Designing an antibody Fv against a Polyporaceae GSKIP domain-containing protein

The site on this GSKIP domain-containing protein from Polyporaceae posed a problem of mixed chemistry. Hydrophobic side chains on its strands lay among acidic and basic residues, next to loops rich in serine, proline and acids. A binder had to cover the greasy parts without burying a charge that had no partner.

Target sequence: MSSPAYQQSEPSSFTREELERALIENSYGISSFELMSSSPLKATARVVLLEGEPIIISLTSRGPSEPPVDPDLDSETVFETLEQLLQTVSPQYESAKRNALLAKLEALASDST

Starting antibody Fv: VH: EVQLQQSGAELVKAGASVKLSCPASGLKHNYYSMHWVKQRPEQGLEWIGRIKMSNGETKFDPKFQGKATITADTSSNTAYLQLSSLTSEDTAVYYCARDSNGQLMYWGQGTTLTVSS VL: DIQMTQSSSSFSVSLGDRVTITCKATEDIDYDLAWYQQKPGSAPRLLISGADFLETGVPSRFSGSGSGKDYTLSITSLQTEDVATYYCQQFESELLTFGGGTKLEIK

The two are predicted to dock like this:
Amino acid sequence: MSSPAYQQSEPSSFTREELERALIENSYGISSFELMSSSPLKATARVVLLEGEPIIISLTSRGPSEPPVDPDLDSETVFETLEQLLQTVSPQYESAKRNALLAKLEALASDST
Amino acid sequence: EVQLQQSGAELVKAGASVKLSCPASGLKHNYYSMHWVKQRPEQGLEWIGRIKMSNGETKFDPKFQGKATITADTSSNTAYLQLSSLTSEDTAVYYCARDSNGQLMYWGQGTTLTVSS
Amino acid sequence: DIQMTQSSSSFSVSLGDRVTITCKATEDIDYDLAWYQQKPGSAPRLLISGADFLETGVPSRFSGSGSGKDYTLSITSLQTEDVATYYCQQFESELLTFGGGTKLEIK
């Protein structure tokens, strides 16, 4: 009796949509991700870093500001953004971010000829 | 690739202490916990405790308070389990395991400890 | 303290069977459950994370399900290499706990 399907009117997946969007926006900086099941107030994803390491991350709500992204390794290590987390745990992330920016700038330069 | 290569088997007398090691390789960061798990012959898995590699904080199952001490050397990415006042009940295989969000994703091969009288 | 109970310590099974192993927590654990496989002489292997996520390299005949306090590991079309002991583990609490294990044996 603990989990009736869906007769609730309130949104239950806001943090899940935020986590998914952040992961998509950072797809250049990770190998892959998949969202996982979790409680309504927590979003969880399995992320494969560019280094090949799988990690499990979560996003919880903390109020009106953007929720922090938990690196999953302990409950007291909380990052403010997914980018900050990826910068910390993935040495290849900054290089990938820089390469993605350069490719975008090169594309713009080609268009202006 | 993450690898946990535990120290070799130990034969130790009752009443003594032992320190088991779990050097980790293939790690790119320290944002994880190293856990220790006990398994007596033909028995299930018992969680002993863990150490957060980023800050050295430990947590133990109450059953192991006073029996087990967990430490780490961050320069070598090595976790240690020390067991004191050994008895025959401490004869077991001891695993180290690295987590992600509390799920034990990588396991060492185990260290067999035999406590003799 | 969250305690985990697995319904049976052993099952006698036949090749090709569908096998269901259950795990019950004393408190709601909100999908914070992992399943491990252990073969004799080897370390445990993580099979399923987050109650229902199949880890890399795990055959698709394995699946996890459940919510709240009640969780299930299922194996469809049992193979000989699936003969092992299976443990559930909760990580909702910082004090991790394992179930007692369920050993599968071919009859």

All structures and binding outcomes here were computed predictions, and none was measured in an assay. Binder residues carry H: for the heavy chain or L: for the light, and unprefixed residues belong to the target. Numbering runs sequentially along each chain. Each variant was built on the current lead, the best design up to that point, and compared with it.

Variant 1. Consider first L:Tyr31→Asn in CDR-L1, where the tyrosine lay against target Ser37 and Ser38. The mutation was predicted to hurt binding. Asparagine only grazed Ser37, which suggested that this loop needed the broad face of a ring to cover it.

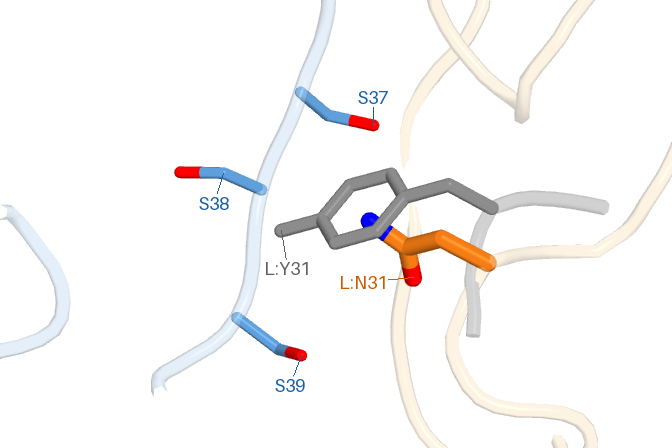
L:Tyr31→Asn beside target Ser37, Ser38 and Ser39, with the old side chain gray, the new one orange and the target blue. Only one of the repeated predictions is pictured each time, with dashes for its possible hydrogen bonds; the text goes by what most predictions agree on, which may be fewer bonds.

Variant 2. L:Asp30→Ile replaced a CDR-L1 aspartate that rested on Ser39. This form was predicted to grip about as tightly, and the lead stayed. Isoleucine also rested on Ser39, so the charge seemed dispensable in this pose.

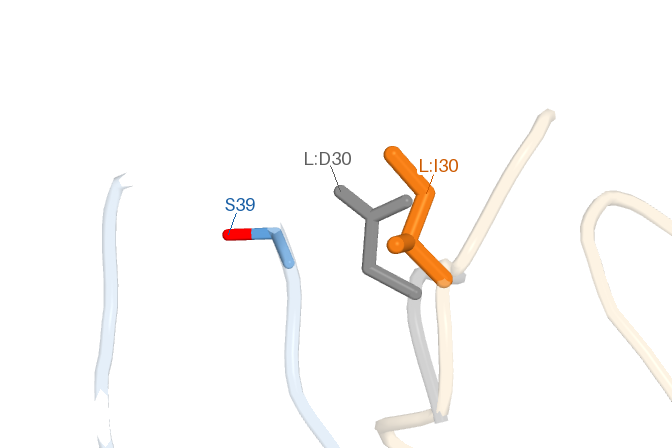
L:Asp30→Ile beside target Ser39.

Variant 3. H:Asp99→Gln altered a CDR-H3 residue with no steady target contact. Judged against the current lead, it diminished predicted binding. Glutamine hydrogen-bonded to the Asp74 backbone, and other bonds formed to Ser75 and Glu76. However, the pose shifted and H:Ser100 lost its bond to the Ile56 backbone, so the gains may not have repaid the losses.

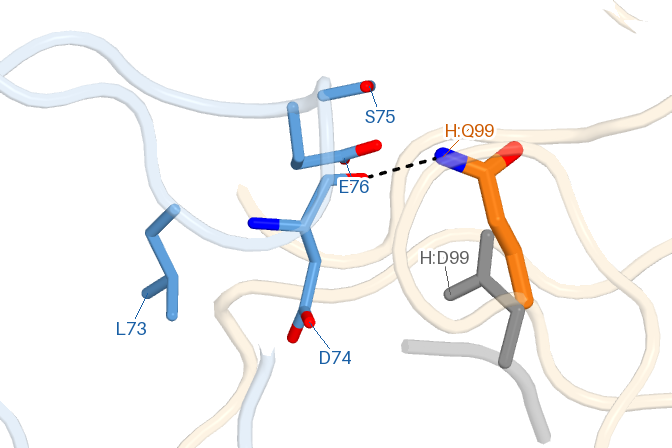
H:Asp99→Gln with target Leu73 through Glu76.

Variant 4. H:Asn101→Gln lengthened a CDR-H3 side chain that packed against Ile56. The variant performed on par with the lead in the model and was not kept. Glutamine still met Ile56 in a shifted pose, so a longer amide appeared tolerable.

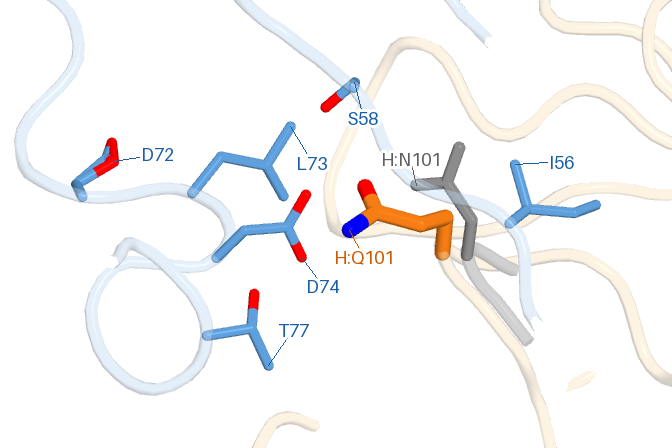
H:Asn101→Gln near target Ile56, Ser58 and Leu73.

Variant 5. H:Gly102→Tyr added a ring where CDR-H3 had no steady contact. With it swapped in, the Fv was expected to bind much like the lead, which was retained. Tyrosine reached Ser75, but touching one small polar residue apparently added little.

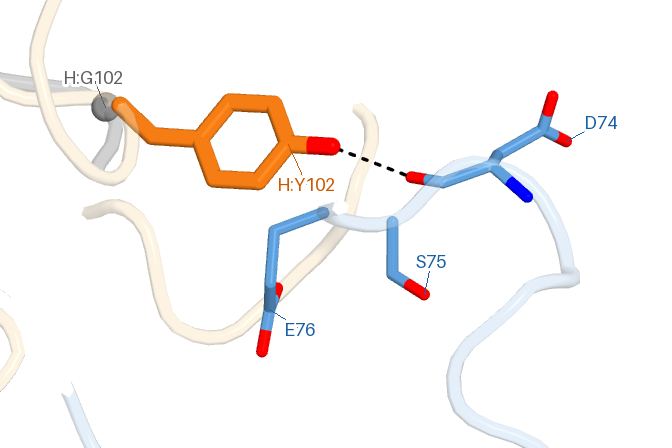
H:Gly102→Tyr near target Asp74, Ser75 and Glu76.

Variant 6. Next came L:Asp52→Ser in CDR-L2, where the aspartate hydrogen-bonded to Ser37. Predicted binding suffered. The serine barely reached Ser37, probably because it was too short to preserve the bond.

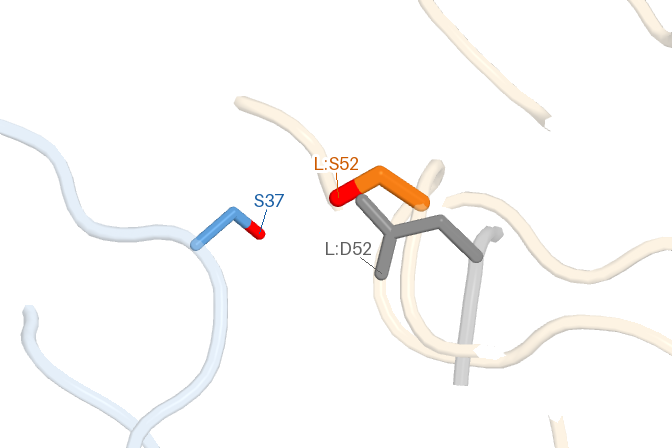
L:Asp52→Ser beside target Ser37.

Variant 7. H:Tyr32→Trp enlarged a CDR-H1 ring that had no lasting contact with the target. The tryptophan form held on about as tightly in the prediction and was set aside. It found no steady partner either, consistent with a position outside the interface.

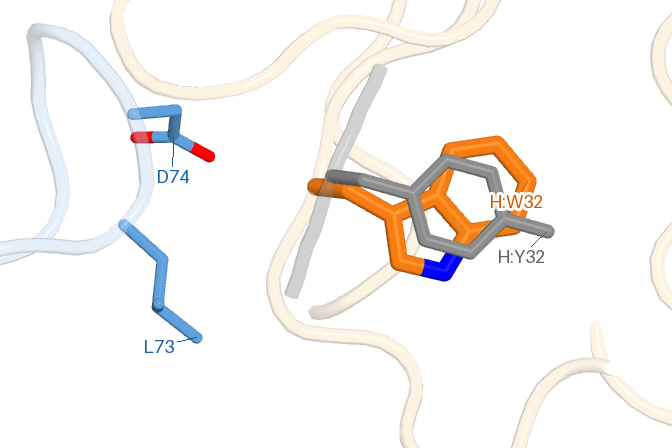
H:Tyr32→Trp with target Leu73 and Asp74.

Variant 8. L:Glu94→Gly removed a CDR-L3 side chain that made no steady contact. Relative to the lead, it conferred improved predicted binding, and it became the current lead. The pose shifted and glycine just brushed Asp74. So faint a contact explained little, but removing a negative charge may have eased repulsion from this acidic target loop.

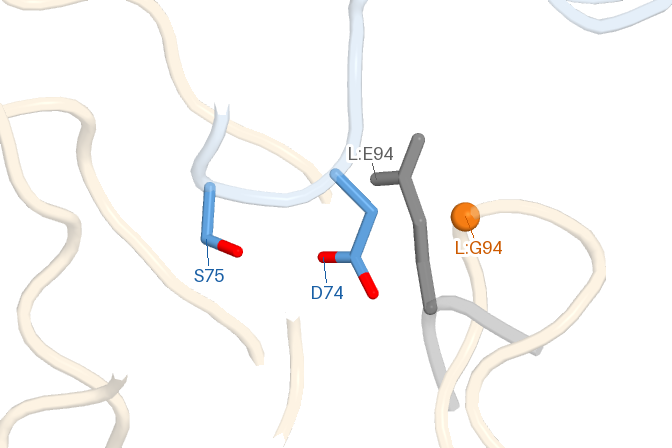
L:Glu94→Gly near target Asp74 and Ser75.

Variant 9. L:Glu55→Phe replaced the CDR-L2 glutamate that formed a salt bridge with Arg46. The variant performed worse than the new lead in the model. The ring packed against Arg46 and Ile56, and in the shifted pose H:Arg50 gained a salt bridge to Glu76. Those gains apparently could not replace the charge pair at Arg46.

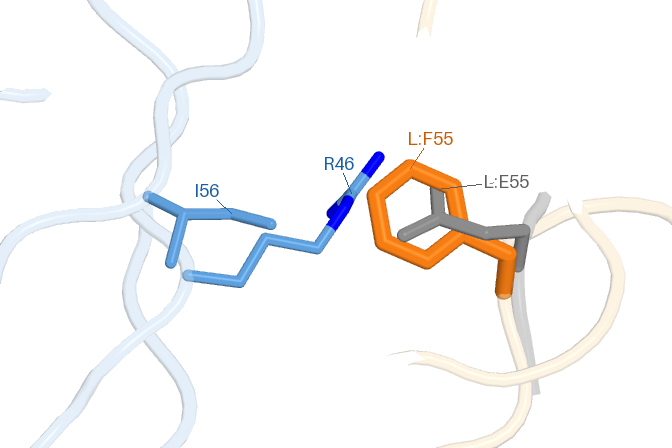
L:Glu55→Phe beside target Arg46 and Ile56.

Variant 10. H:Asn101→Ile put a hydrocarbon in place of the amide lying against Ile56. The swap left a weaker predicted binder. Isoleucine contacted Ile56 and Ile57, while H:Met105 lost its hold on Ile56. Since glutamine had been tolerated, this position may have favored a polar group despite its greasy neighbor.

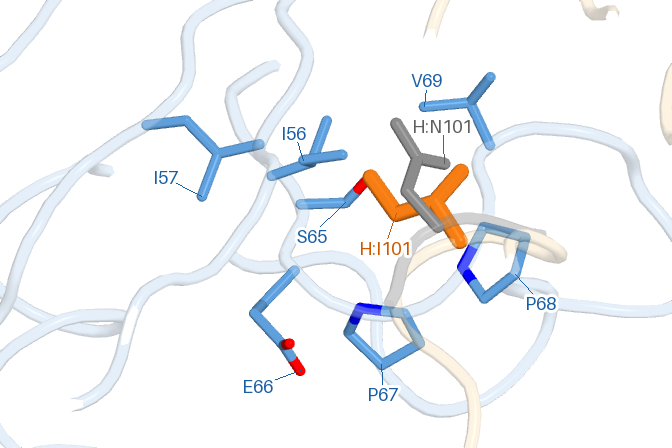
H:Asn101→Ile near target Ile56, Ile57 and the loop from Ser65 to Val69.

Variant 11. Take H:Asn101→Ser together with L:Ser49→Phe. The asparagine packed on Ile56, and the framework serine lightly touched Met36 and Ile56. The pair was predicted to hurt binding badly. H:Ser101 stayed against Ile56 and bonded to its backbone, while L:Phe49 pressed on Met36, Arg46 and Ile56. The pose shifted and H:Met105 left Ile56. The ring may have crowded the interface, but neither mutation was tested alone.

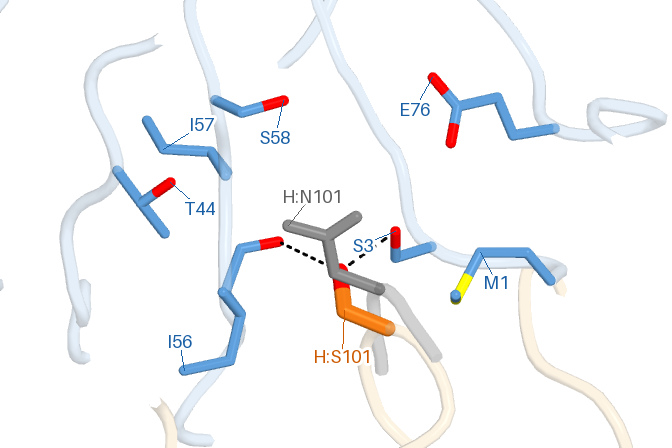
H:Asn101→Ser near target Ile56, Ile57 and Ser58.

Variant 12. L:Asp52→Ser and L:Glu55→Tyr together changed the partners of Ser37 and Arg46. This form was expected to grip less tightly. In a shifted pose, serine only skimmed Ser37, and tyrosine made glancing contact with Arg46 and Pro54. Losing both polar links was the likely cause, although the tyrosine's share could not be separated.

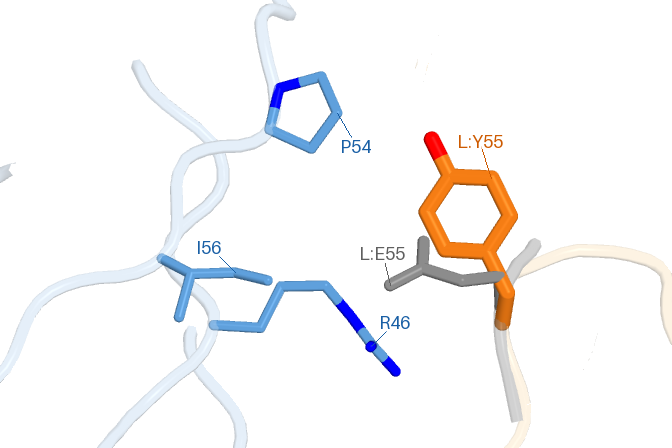
L:Glu55→Tyr near target Arg46, Pro54 and Ile56.

Variant 13. L:Asp32→Arg reversed the charge of a CDR-L1 residue salt-bridged to Lys42. Judged against the current lead, predicted binding fell sharply. The model could not place the Fv with confidence, leaving no reliable contacts to inspect. A long cation facing lysine would plausibly have turned attraction into repulsion.

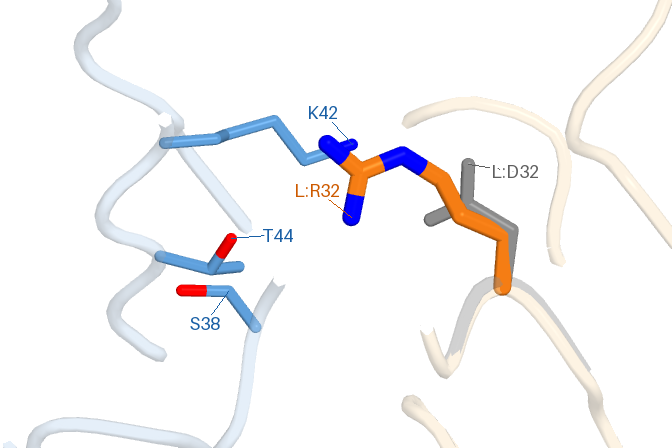
L:Asp32→Arg laid onto the earlier design's pose, with target Ser38, Lys42 and Thr44.

Variant 14. L:Tyr31→Asn and L:Glu55→Phe jointly replaced the ring on Ser37 and Ser38 and the acid paired with Arg46. The variant performed far worse than the lead in the prediction. The pose moved, asparagine had no steady contact, and phenylalanine merely leaned on Arg46. Each mutation had been unfavorable alone, and their costs seemed to accumulate.

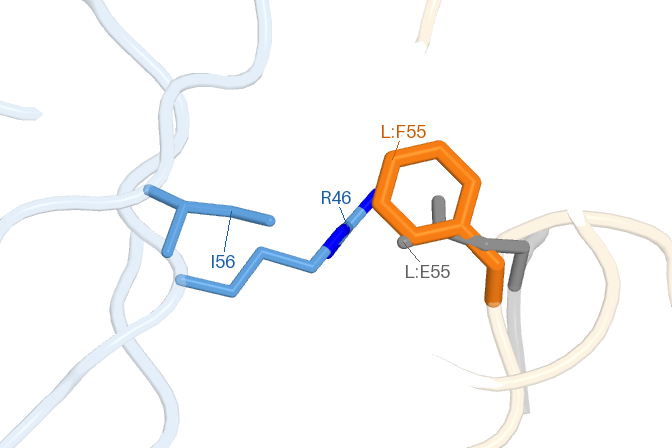
L:Glu55→Phe in the double variant, with target Arg46 and Ile56.

Variant 15. L:Gly50→Trp put the largest side chain on a CDR-L2 glycine that just touched Met36 and Ser37. The Fv ended up a much weaker predicted binder. No dependable pose emerged, perhaps because the backbone lay too close to the target to admit an indole.

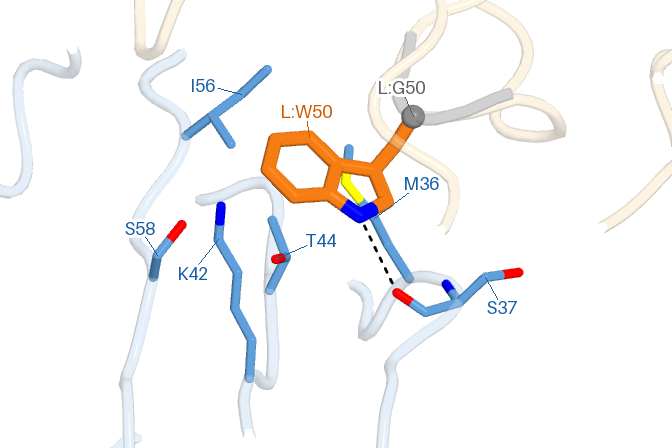
L:Gly50→Trp near target Met36, Ser37, Lys42 and Thr44.

Variant 16. Now consider H:Ser100→Thr in CDR-H3, where serine hydrogen-bonded to the Ile56 backbone. It helped predicted binding and became the current lead. Threonine kept the bond and added packing against Ile55 and Ile56. As the pose shifted, H:Arg50 and H:Lys52 engaged Glu76, while H:Met105 left Ile56. A methyl beside the hydroxyl probably suited a strand offering both greasy side chains and exposed backbone.

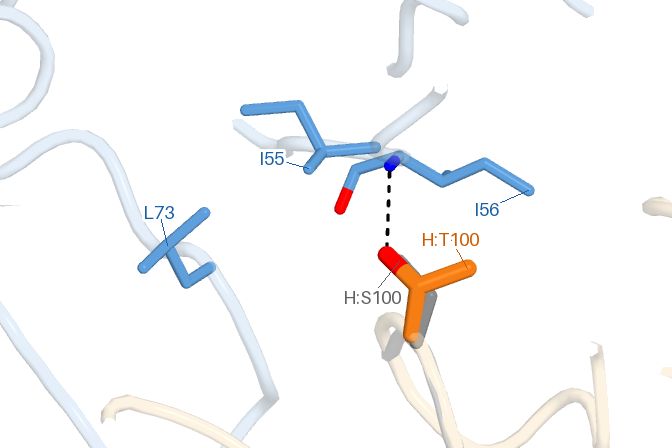
H:Ser100→Thr near target Ile55, Ile56 and Leu73.

Variant 17. H:Asn101→Ser was paired with L:Gly94→Pro. In the current lead, the asparagine packed on Ile56 and bonded to its backbone, with a main-chain bond to Leu73 as well, while the glycine grazed Glu76. This form was predicted to grip more tightly and took over as lead. Serine kept the Ile56 contacts, hydrogen-bonded to Glu66 and packed against Glu66 and Pro67, and proline rested on Asp70. The pose shifted, with H:Tyr31 trading Thr77 and Phe79 for Glu66. A small polar residue and a stiffer CDR-L3 may have fitted this target loop better, but neither could take sole credit.

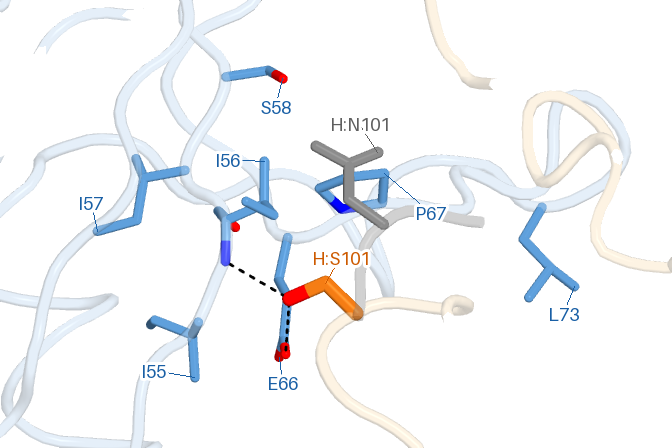
H:Asn101→Ser near target Ile56, Glu66 and Pro67.

That last variant was the best overall, carrying H:Ser100→Thr, H:Asn101→Ser and L:Glu94→Pro, the latter by way of glycine. Its predicted binding was far better than the starting design's, and its interface was modelled with confidence.

Final Fv: VH: EVQLQQSGAELVKAGASVKLSCPASGLKHNYYSMHWVKQRPEQGLEWIGRIKMSNGETKFDPKFQGKATITADTSSNTAYLQLSSLTSEDTAVYYCARDTSGQLMYWGQGTTLTVSS VL: DIQMTQSSSSFSVSLGDRVTITCKATEDIDYDLAWYQQKPGSAPRLLISGADFLETGVPSRFSGSGSGKDYTLSITSLQTEDVATYYCQQFESPLLTFGGGTKLEIK

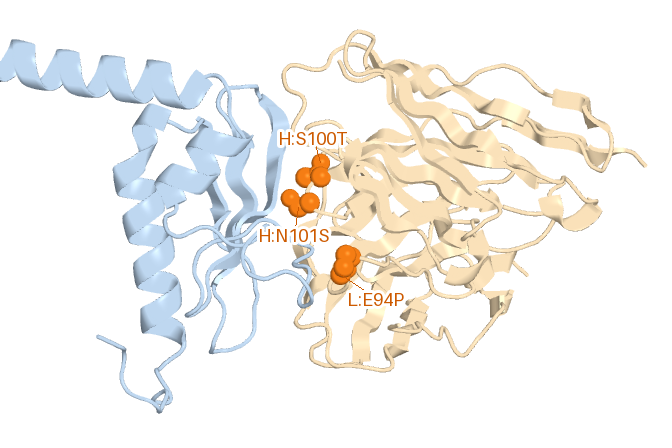
The final complex, with the target pale blue, the binder pale orange and the side chains that differ from the start as orange spheres.

The predictions favored a light chain that met the target's basic residues with acids, L:Asp32 at Lys42 and L:Glu55 at Arg46. They also favored a ring at L:31 over Ser37 and Ser38, and L:Asp52 bonded to Ser37. In the heavy chain they favored small hydroxyl residues along the strand: threonine at H:100, which finally rested on Pro54, and, alongside L:Pro94, serine at H:101 linking the Ile56 backbone with Glu66. Position L:94 did better uncharged near the acidic loop.

Other contacts supported the final model without being tested by mutation. H:Arg98 paired with Glu53, H:Lys59 with Asp70, H:Tyr31 covered Thr88 and Val89, and L:Phe53 lay across Glu34, Met36 and Arg46. The predictions argued against a positive charge facing Lys42, rings in place of L:Glu55, isoleucine at H:101, and bulk at L:50 or possibly L:49. Added contacts seldom helped when an existing salt bridge or hydrogen bond was given up for them.